Biochemist: A tyrosine near the target's N-terminus offers its backbone for pairing, on a strand that starts with two basic residues. The target is a plasmid stabilization system protein: MYKRFYSLFSKDDLEKLEERERRQTILKIRQLTFPFPDSLNIKKMSGKSDLYRMKTGKIRVLFYIDHELKRIIIRKIGFRKDVYRKLKN

The starting binder is an antibody Fv: VH: QVQLVQSGAEVKKPGASVKVSCKASGYTSTFSDDNWVRQATGQGLEWMGWMNEAIDETGYAQKFQGRVTMTRNTSISTAYMELSSLRSEDTAVYYCAREGFLEADEWTDATDVWGQGTTVTVSS VL: QSVLTQPPSVSAAPGQKVTISCSGSSSIIGGNLVYWYQQLPGTAPKLLIYSNSNRPSGIPDRFSGSKSGTSATLGITGLQTGDEADYYCGTYDPNSNMRAVFGGGTKLTVL

The predicted pose of the binder on its target:
């Protein structure tokens, strides 16, 4: 069974959401398993790792899957604009 | 449990480059960010940048943009930070660090892990 | 100068309480989450508080953090001689996720 982990910064992303959005996001994250449930809106992102995006309302959750250790690692949470922004420079 | 072991002290002349290594032993995840932080003698911490191999991305603090390169050789579990065009004000202890992860269901975590530091002295 | 201002030093006797402040602008502190690091003499820094007030596993509850307006505070109760260290606040910009800013540090002396 895959266990879910937050990076420290993704935990902070979650904590700063308004309460209704935060509660809804937590509920969706608790459903996040591998294989992915059909009820979750998940898309694989491009790149050389198993990077995925889950949508819940206006919120996007970026996560990796580490199949060797059976871990789902949440990397970033936020609105679409904030989640896909790369660091400039 | 992860330990980060950095390369030894370096003495460099102005204008040279230095490459500091940071080898992980024990379990390590390619999904962790590698961060680099320096500290001049008697001064505070200064964040230099990060690298994440899993998404093939880096982010450098503006002060170091153009002079710093952060890489990882995954086959030997070693991260590198190279700083070029060295000046006397680059004299500092350089640290590598990896973030810990918080287990969602139990809210227990691995604390962050830091290397022991590498002293770089730049003098003429 | 650091954009996050900390007192250069604080001191207190064993068993007492101390607070360490971290001040900044509304954009740097009010809009961001605050972290605290402990650096014992001759060692690398260690994460002490994340997200304003949360303790990582293994950090005793006599360490506490809070944020109000443009100021953040680290509280340490039941002071021990082993708490003698430098303490740094820092912020993380949630929009970039990769930018850290540290305060200038506070030296705690336990007398």
């Amino acid at each position: 069974m895959y266990k879910r982990f937050y990076s420290l910064f993704s935990k902070d992303d979650l904590e700063k959401l308004e309460e209704r959005e935060r509660r809804q996001t937590i509920l969706k994250i608790r459903q996040l398993t591998f294989p992915f449930p059909d009820s979750l809106n998940i898309k694989k992102m491009s790149g050389k790792s198993d990077l995925y995006r889950m949508k819940t309302g206006k919120i996007r959750v970026l996560f990796y899957i580490d199949h060797e250790l059976k871990r789902i690692i949440i990397r970033k949470i936020g609105f679409r604009k904030d989640v896909y922004r790369k660091l400039k420079n | 449990q992860v330990q980060l072991v950095q390369s030894g002290a370096e003495v460099k002349k102005p204008g040279a480059s230095v490459k500091v290594s940071c080898k992980a032993s024990g379990y390590t995840s390619t999904f962790s960010d590698d961060n680099w932080v320096r500290q001049a003698t008697g001064q505070g911490l200064e964040w230099m940048g990060w690298m994440n191999e899993a998404i093939d991305e880096t982010g450098y603090a503006q002060k170091f943009q153009g002079r710093v390169t952060m890489t990882r050789n995954t086959s030997i579990s070693t991260a590198y930070m190279e700083l070029s065009s060295l000046r006397s004000e680059d004299t500092a202890v350089y640290y590598c660090a990896r973030e810990g992860f918080l287990e969602a269901d139990e809210w227990t975590d691995a604390t962050d892990v830091w290397g022991q530091g590498t002293t770089v002295t730049v003098s003429s | 100068q650091s954009v996050l201002t900390q007192p250069p030093s604080v001191s207190a006797a064993p068993g007492q309480k101390v607070t360490i402040s971290c001040s900044g602008s509304s954009s740097i502190i009010g809009g961001n989450l605050v972290y605290w690091y402990q650096q014992l003499p001759g060692t690398a820094p260690k994460l002490l508080i994340y997200s304003n007030s949360n303790r990582p596993s293994g950090i005793p509850d006599r360490f506490s953090g809070s944020k109000s307006g443009t100021s953040a505070t680290l509280g340490i109760t039941g002071l021990q001689t082993g708490d003698e260290a430098d303490y740094y606040c820092g912020t993380y910009d949630p929009n970039s996720n990769m930018r850290a800013v540290f305060g200038g540090g506070t030296k705690l002396t336990v007398l």

How do they meet?

Structural biologist: The structures are modelled, and every verdict on binding is a prediction from them, not a measurement. Binder residues carry HC or LC for heavy or light chain, numbered sequentially along each; unprefixed residues are the target's. CDR-H3 pairs with the backbone of R4 and that tyrosine, Y6. CDR-H1 and CDR-H2 lie around Y64, and the light chain faces the helix bearing L8, F9 and D12.

Biochemist: How does HC A104V, in CDR-H3, alter recognition?

Structural biologist: Predicted recognition is unchanged. Valine keeps the backbone hydrogen bond to R4 and reaches F5 and I29, without evident benefit. The starting design remains the incumbent, the best so far, on which each round builds.

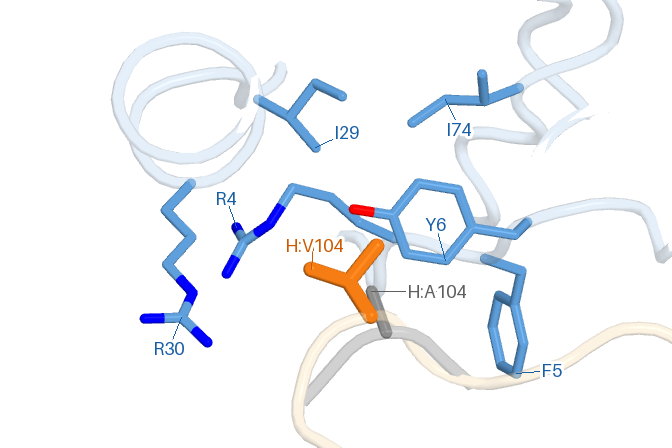
HC A104V near R4, F5, Y6 and I29, with the old side chain gray, the new one orange and target residues blue. Only one of the repeated predictions is pictured each time, with dashes for its possible hydrogen bonds; the text follows the consensus of the predictions, so the two can differ.

Biochemist: Is HC A104V an upgrade alongside HC A54Y in CDR-H2 and LC N54Y in CDR-L2?

Structural biologist: Yes, a predicted upgrade, and all three stay. HC Y54 lies against K48 and Y64 and hydrogen-bonds to the K48 and D50 backbones, where alanine bonded to S49. LC Y54 makes no lasting contact. Salt bridges also form from HC E57 to K76 and HC D105 to R30. The HC tyrosine plausibly helps, but its effect isn't isolated.

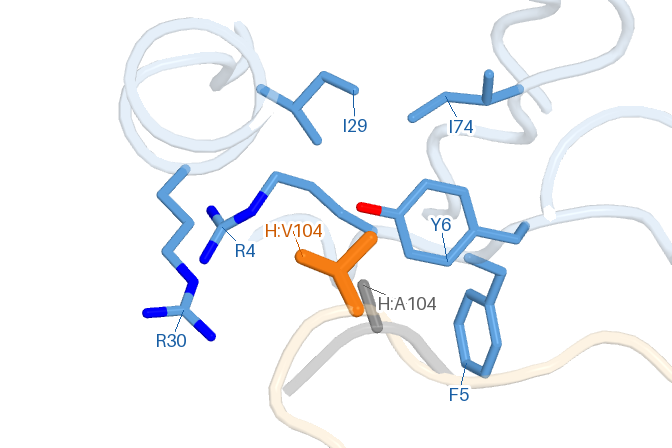
HC A104V with R4, Y6, I29 and R30.

Biochemist: Does HC L102E, in CDR-H3, outperform the incumbent?

Structural biologist: No, it is predicted to underperform. Leucine pairs with the Y6 backbone and rests against L8 and K11. The glutamate variant has no reliable placement, so I can only infer that charge suits this spot poorly, despite the nearby lysine.

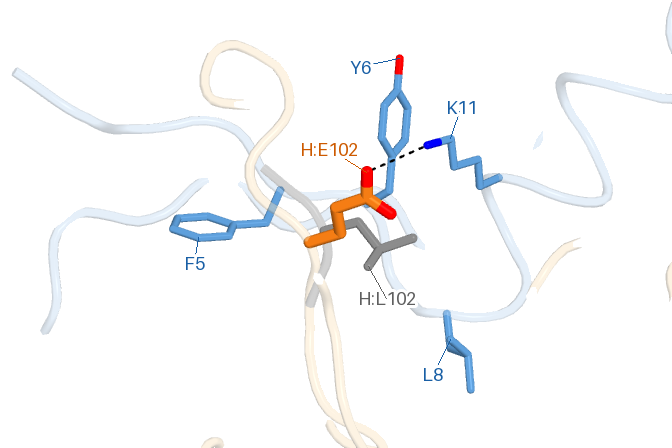
HC L102E with Y6, L8 and K11.

Biochemist: What does HC L102F do to recognition?

Structural biologist: It worsens in the prediction. Again the binding arrangement is uncertain. Hydrophobicity alone seems insufficient; a rigid ring may fit beside L8 and K11 less well than leucine.

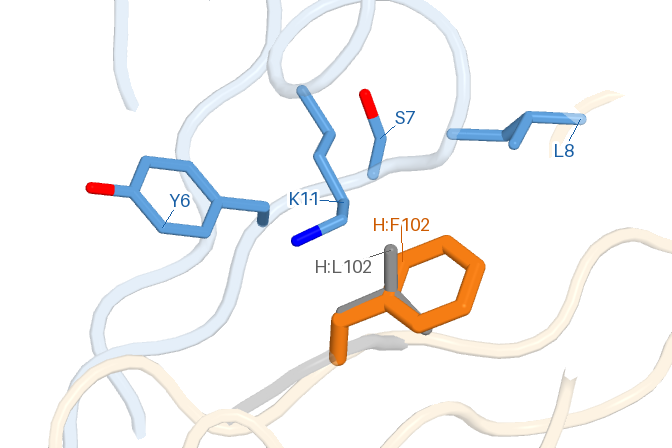
HC L102F with Y6, S7, L8 and K11.

Biochemist: Is HC L102I, with LC R99Y in CDR-L3, an upgrade?

Structural biologist: Yes, predicted binding improves, and both carry forward. Isoleucine preserves leucine's contacts with Y6, L8 and K11, while LC Y99 gives up arginine's contact with F9. Those contacts don't explain the gain.

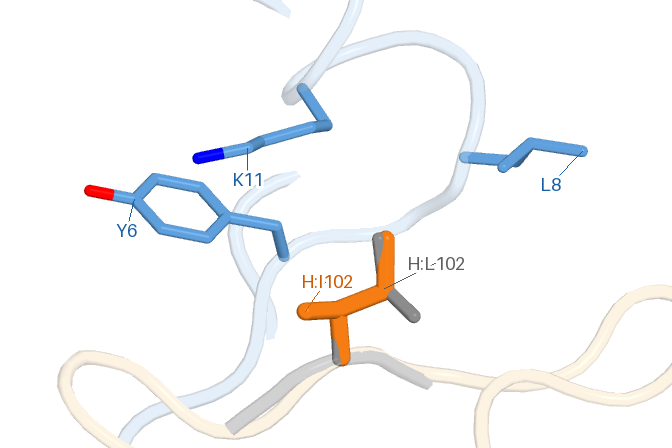
HC L102I with Y6, L8 and K11.

Biochemist: Does LC L33Y in CDR-L1, with LC P94L and LC N95L in CDR-L3, beat the incumbent?

Structural biologist: No, it is expected to bind worse, and its position on the target is unresolved. Of the three original residues, only LC L33 steadily touches the target, at D12 and K16. Tyrosine might crowd that helix, or losing proline might loosen CDR-L3.

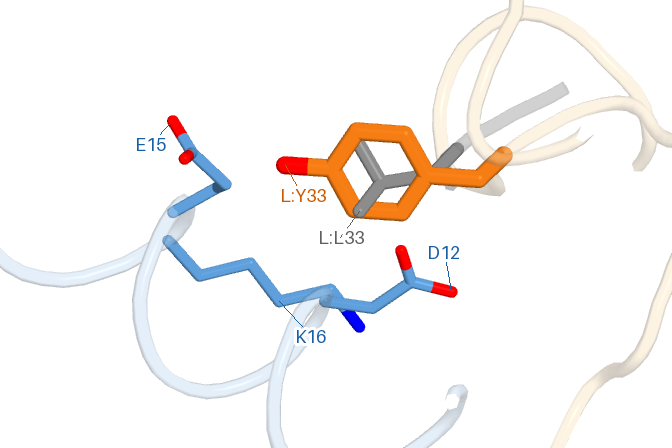
LC L33Y with D12, E15 and K16.

Biochemist: How do HC F101I and HC I102K, both in CDR-H3, affect recognition?

Structural biologist: Predicted recognition worsens sharply. In the incumbent, HC F101 covers F5, S7 and I73, while HC I102 meets L8 and K11. No trustworthy complex emerges for the variant. Placing lysine near K11 could be repulsive, though either change may contribute.

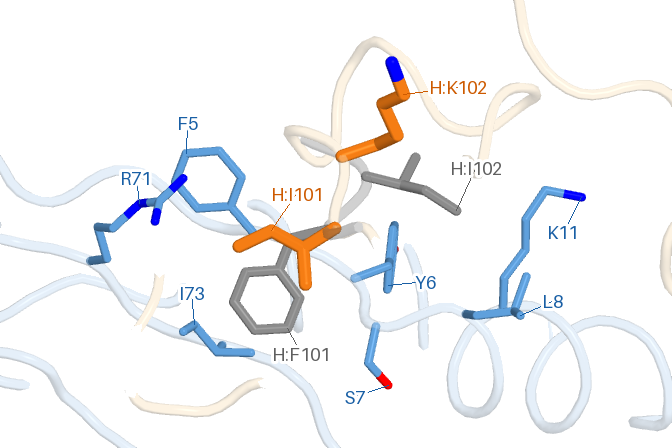
HC F101I and HC I102K with F5, L8, K11 and I73.

Biochemist: Is HC F31Y in CDR-H1, with HC E103D and HC V104L in CDR-H3, an upgrade?

Structural biologist: No, a large predicted downgrade. Beforehand, HC F31 sits against Y64, I65, D66 and I73, HC E103 against F5, and HC V104 against R4, F5, Y6 and I29. The added hydroxyl or longer leucine might overfill a snug site, but the new model is too uncertain to tell.

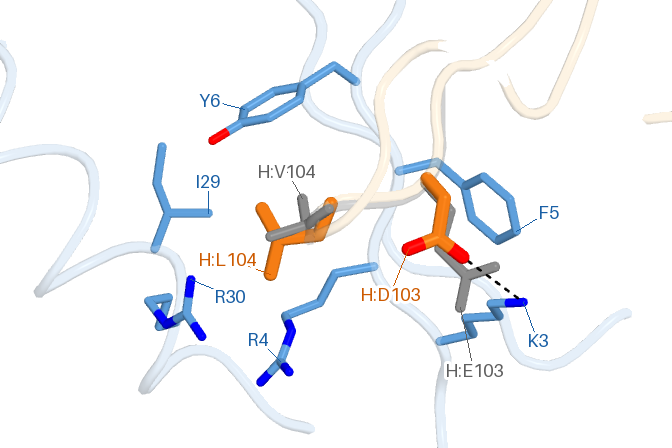
HC V104L and HC E103D with K3, R4, F5 and I29.

Biochemist: Take HC T30R in CDR-H1, HC F101L and HC W107L in CDR-H3, and LC L33S. Does that outperform the incumbent?

Structural biologist: It does in the prediction, and all four are kept. HC R30 forms a salt bridge with D50, where threonine had no stable partner. HC L101 retains F5 and I73 but not S7, and HC L107 grazes K11, whereas tryptophan had no steady contact. LC S33 hydrogen-bonds to D12. Giving two target acids polar partners makes chemical sense, though the credit belongs to the set.

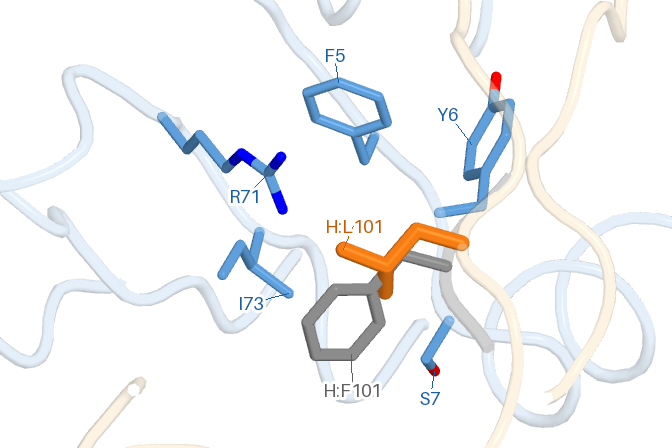
HC F101L with F5, S7 and I73.

Biochemist: How does recognition respond to HC R30H, plus LC S33G and LC Y35F in CDR-L1 and LC Y50W in the framework?

Structural biologist: It is predicted to stay about level, so the incumbent stands. The D50 salt bridge and two hydrogen bonds to D12 disappear. However, the binder shifts: HC H30 meets F5, LC W50 touches K11 as well as L8, and CDR-H1 gains backbone hydrogen bonds to R71. Gains may offset losses.

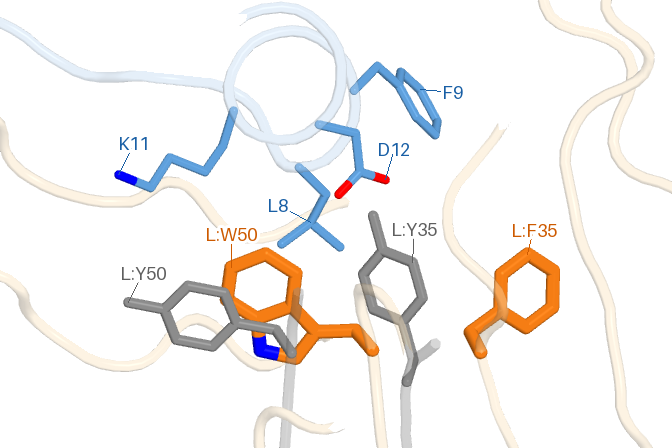
LC Y50W and LC Y35F with L8, K11 and D12.

Biochemist: Is restoring two starting residues, through HC L107W and LC Y54N, an upgrade?

Structural biologist: No, a steep downgrade in computed binding. Tryptophan presses on K11 and asparagine hydrogen-bonds to E15, where their predecessors only brush those residues. Elsewhere, packing is lost between HC I102 and Y6 and between LC S33 and D12. Neighbours may be disturbed, but the contacts hardly explain so large a drop.

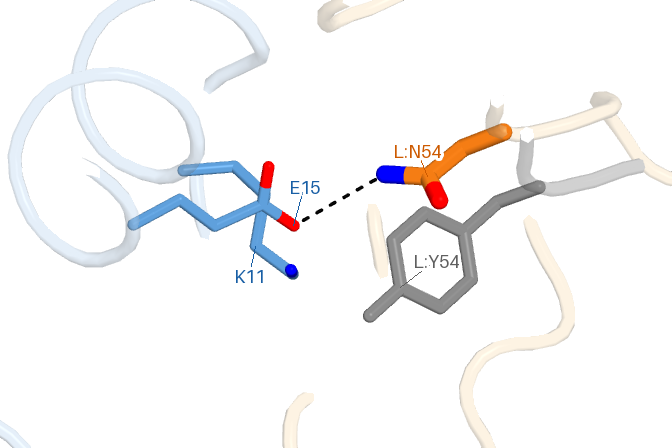
LC Y54N with K11 and E15.

Biochemist: Do HC N52W and HC E57F, in CDR-H2, outperform the incumbent?

Structural biologist: No, the pair is predicted to underperform. HC W52 trades a hydrogen bond to Y64 for packing against R75, while HC F57 still touches K86 but carries no charge. This basic patch may prefer polar partners, and a new bridge from HC E103 to K3 apparently doesn't compensate.

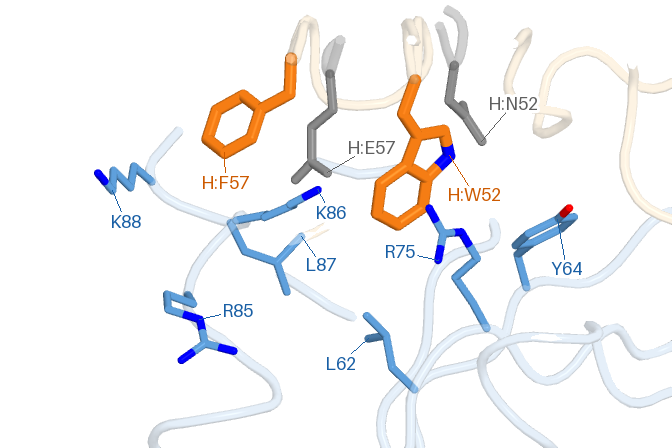
HC E57F and HC N52W with Y64, R75 and K86.

Biochemist: How do HC G100I and HC E103D, in CDR-H3, alter recognition?

Structural biologist: Predicted recognition improves, giving a new incumbent. Glycine only skims the target, whereas HC I100 packs against L8 and pairs with its backbone. HC D103 keeps the F5 contact and adds a salt bridge to K3. Together they seem to secure both ends of the paired stretch, despite losses that include the LC S51 hydrogen bond to D12.

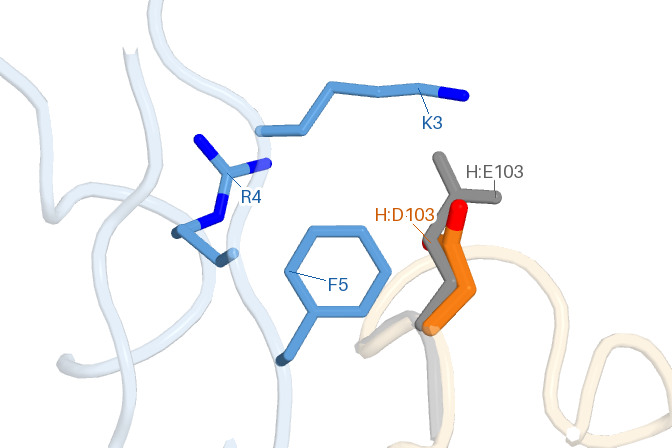
HC E103D with K3, R4 and F5.

Biochemist: Is HC I102F with HC D105A, in the same loop, an upgrade?

Structural biologist: No, predicted binding is far worse. Phenylalanine keeps the Y6 backbone bond and touches more residues, but alanine cannot form the salt bridge to R4, and the HC D103 bridge to K3 goes too. Lost charge pairing is a likely cost, though phenylalanine here also fares poorly alone.

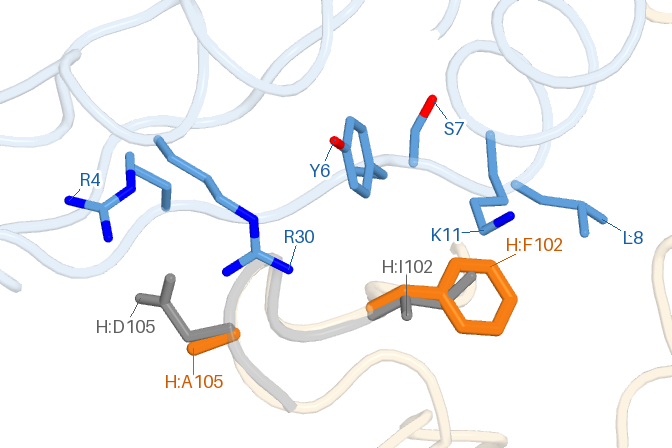
HC I102F and HC D105A with R4, Y6, L8 and K11.

Biochemist: Does LC P94E, in CDR-L3, outperform the incumbent?

Structural biologist: Yes, it is predicted to, and it carries forward. Proline has no persistent contact, while glutamate forms salt bridges with K76 and K86 and lies against F9. This lone change earns the credit, probably by matching those two lysines, although heavy-chain contacts around D66 also rearrange.

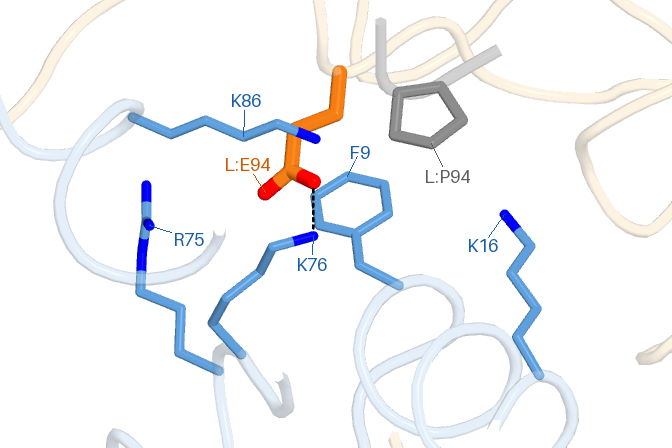
LC P94E with F9, K76 and K86.

Biochemist: What happens to recognition with HC I102M and HC L107I?

Structural biologist: It is expected to worsen. Methionine keeps the backbone bond and spreads over Y6, S7, L8 and K11, while HC I107 retains leucine's contacts with Y6 and K11. The contacts offer no clear cause; ordering a flexible methionine might carry a cost.

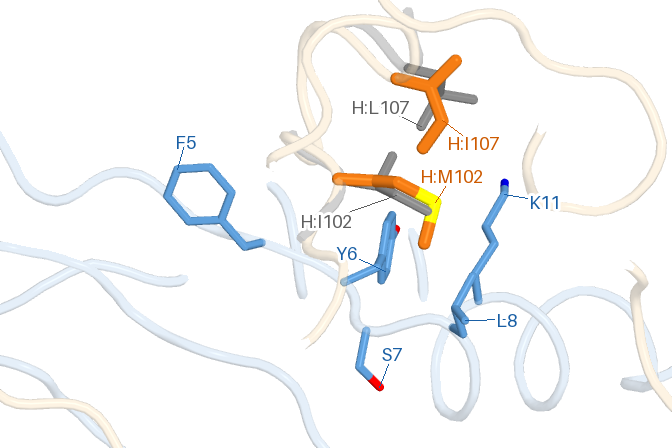
HC I102M and HC L107I with Y6, S7, L8 and K11.

Biochemist: Is HC I55D in CDR-H2, with LC M98Q in CDR-L3, an upgrade?

Structural biologist: No, a predicted sideways move, so neither is kept. Aspartate abandons isoleucine's packing against L51, Y64 and R75 and scarcely reaches K48. LC position 98 has no steady contact either way. R75 swaps its salt-bridge partner from HC E57 to HC D33, so neighbours may absorb the change.

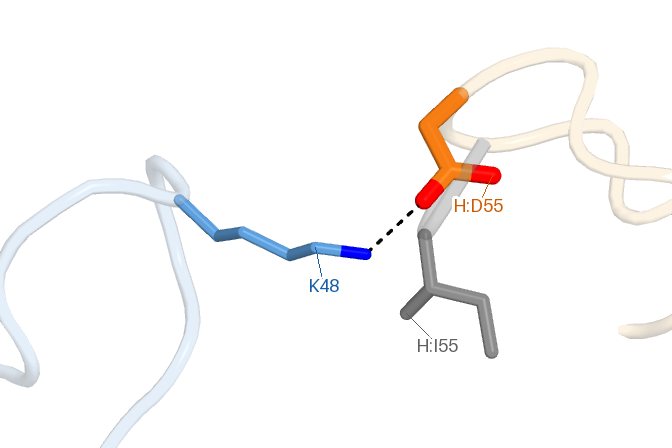
HC I55D near K48, with the old binder laid onto the new pose.

Biochemist: Does HC S29F in CDR-H1, with HC N52D and HC E57D, beat the incumbent?

Structural biologist: No, its modelled binding is weaker. HC D52 keeps the Y64 hydrogen bond and gains a bridge to R75, but the shorter HC D57 loses its own and rests against K86. HC F29 loses serine's backbone hydrogen bond to E68, and HC Y54 leaves D66. The salt bridge merely moves, so the lost hydrogen bonds may tip the balance.

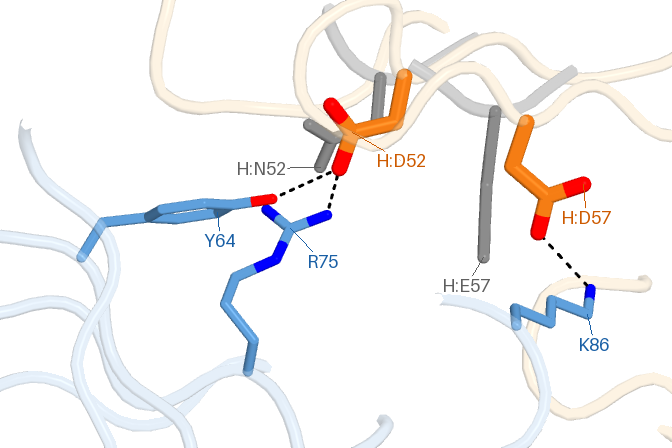
HC E57D and HC N52D with Y64, R75 and K86.

Biochemist: Which design is best overall?

Structural biologist: The incumbent from the LC P94E round, predicted to bind far better than the start. It carries HC T30R, A54Y, G100I, F101L, L102I, E103D, A104V and W107L, with LC L33S, N54Y, P94E and R99Y.

Its sequence is: VH: QVQLVQSGAEVKKPGASVKVSCKASGYTSRFSDDNWVRQATGQGLEWMGWMNEYIDETGYAQKFQGRVTMTRNTSISTAYMELSSLRSEDTAVYYCAREILIDVDELTDATDVWGQGTTVTVSS VL: QSVLTQPPSVSAAPGQKVTISCSGSSSIIGGNSVYWYQQLPGTAPKLLIYSNSYRPSGIPDRFSGSKSGTSATLGITGLQTGDEADYYCGTYDENSNMYAVFGGGTKLTVL

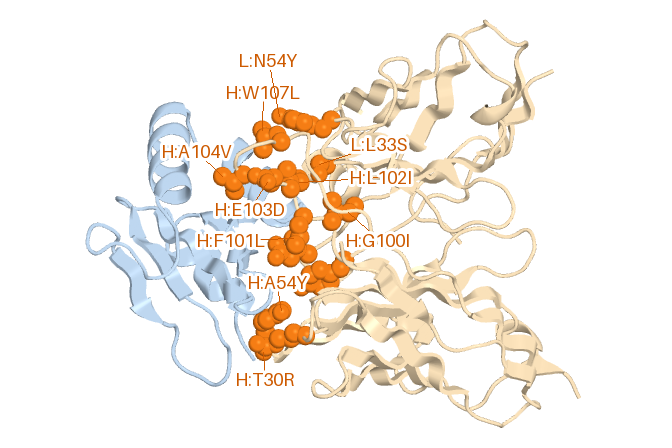
The whole final complex, with the target pale blue, the binder pale orange and side chains that differ from the start as orange spheres.

Biochemist: What does this target want from a binder?

Structural biologist: The predictions favor a CDR-H3 whose backbone pairs with Y6 and R4 through HC 102 and HC 104. Branched aliphatic side chains at HC 100, 101, 102, 104 and 107 cover the surface around F5, Y6, L8, I29 and I73. Around that core, they favor complementary charges: acids at HC 103 for K3, HC 105 for R4 and R30, HC 57 for R75 and LC 94 for K76 and K86, with arginine at HC 30 for D50. HC N52 and HC Y54 suit the Y64 region, and a small hydrogen-bonding residue at LC 33 suits D12. Most of these preferences rest on grouped changes; LC E94 is the isolated gain.

They disfavor glutamate or phenylalanine at HC 102 and, less certainly, lysine or methionine there, removing the HC 105 acid, or putting aromatics at HC 52 and HC 57. Touching more target residues does not by itself improve predicted binding.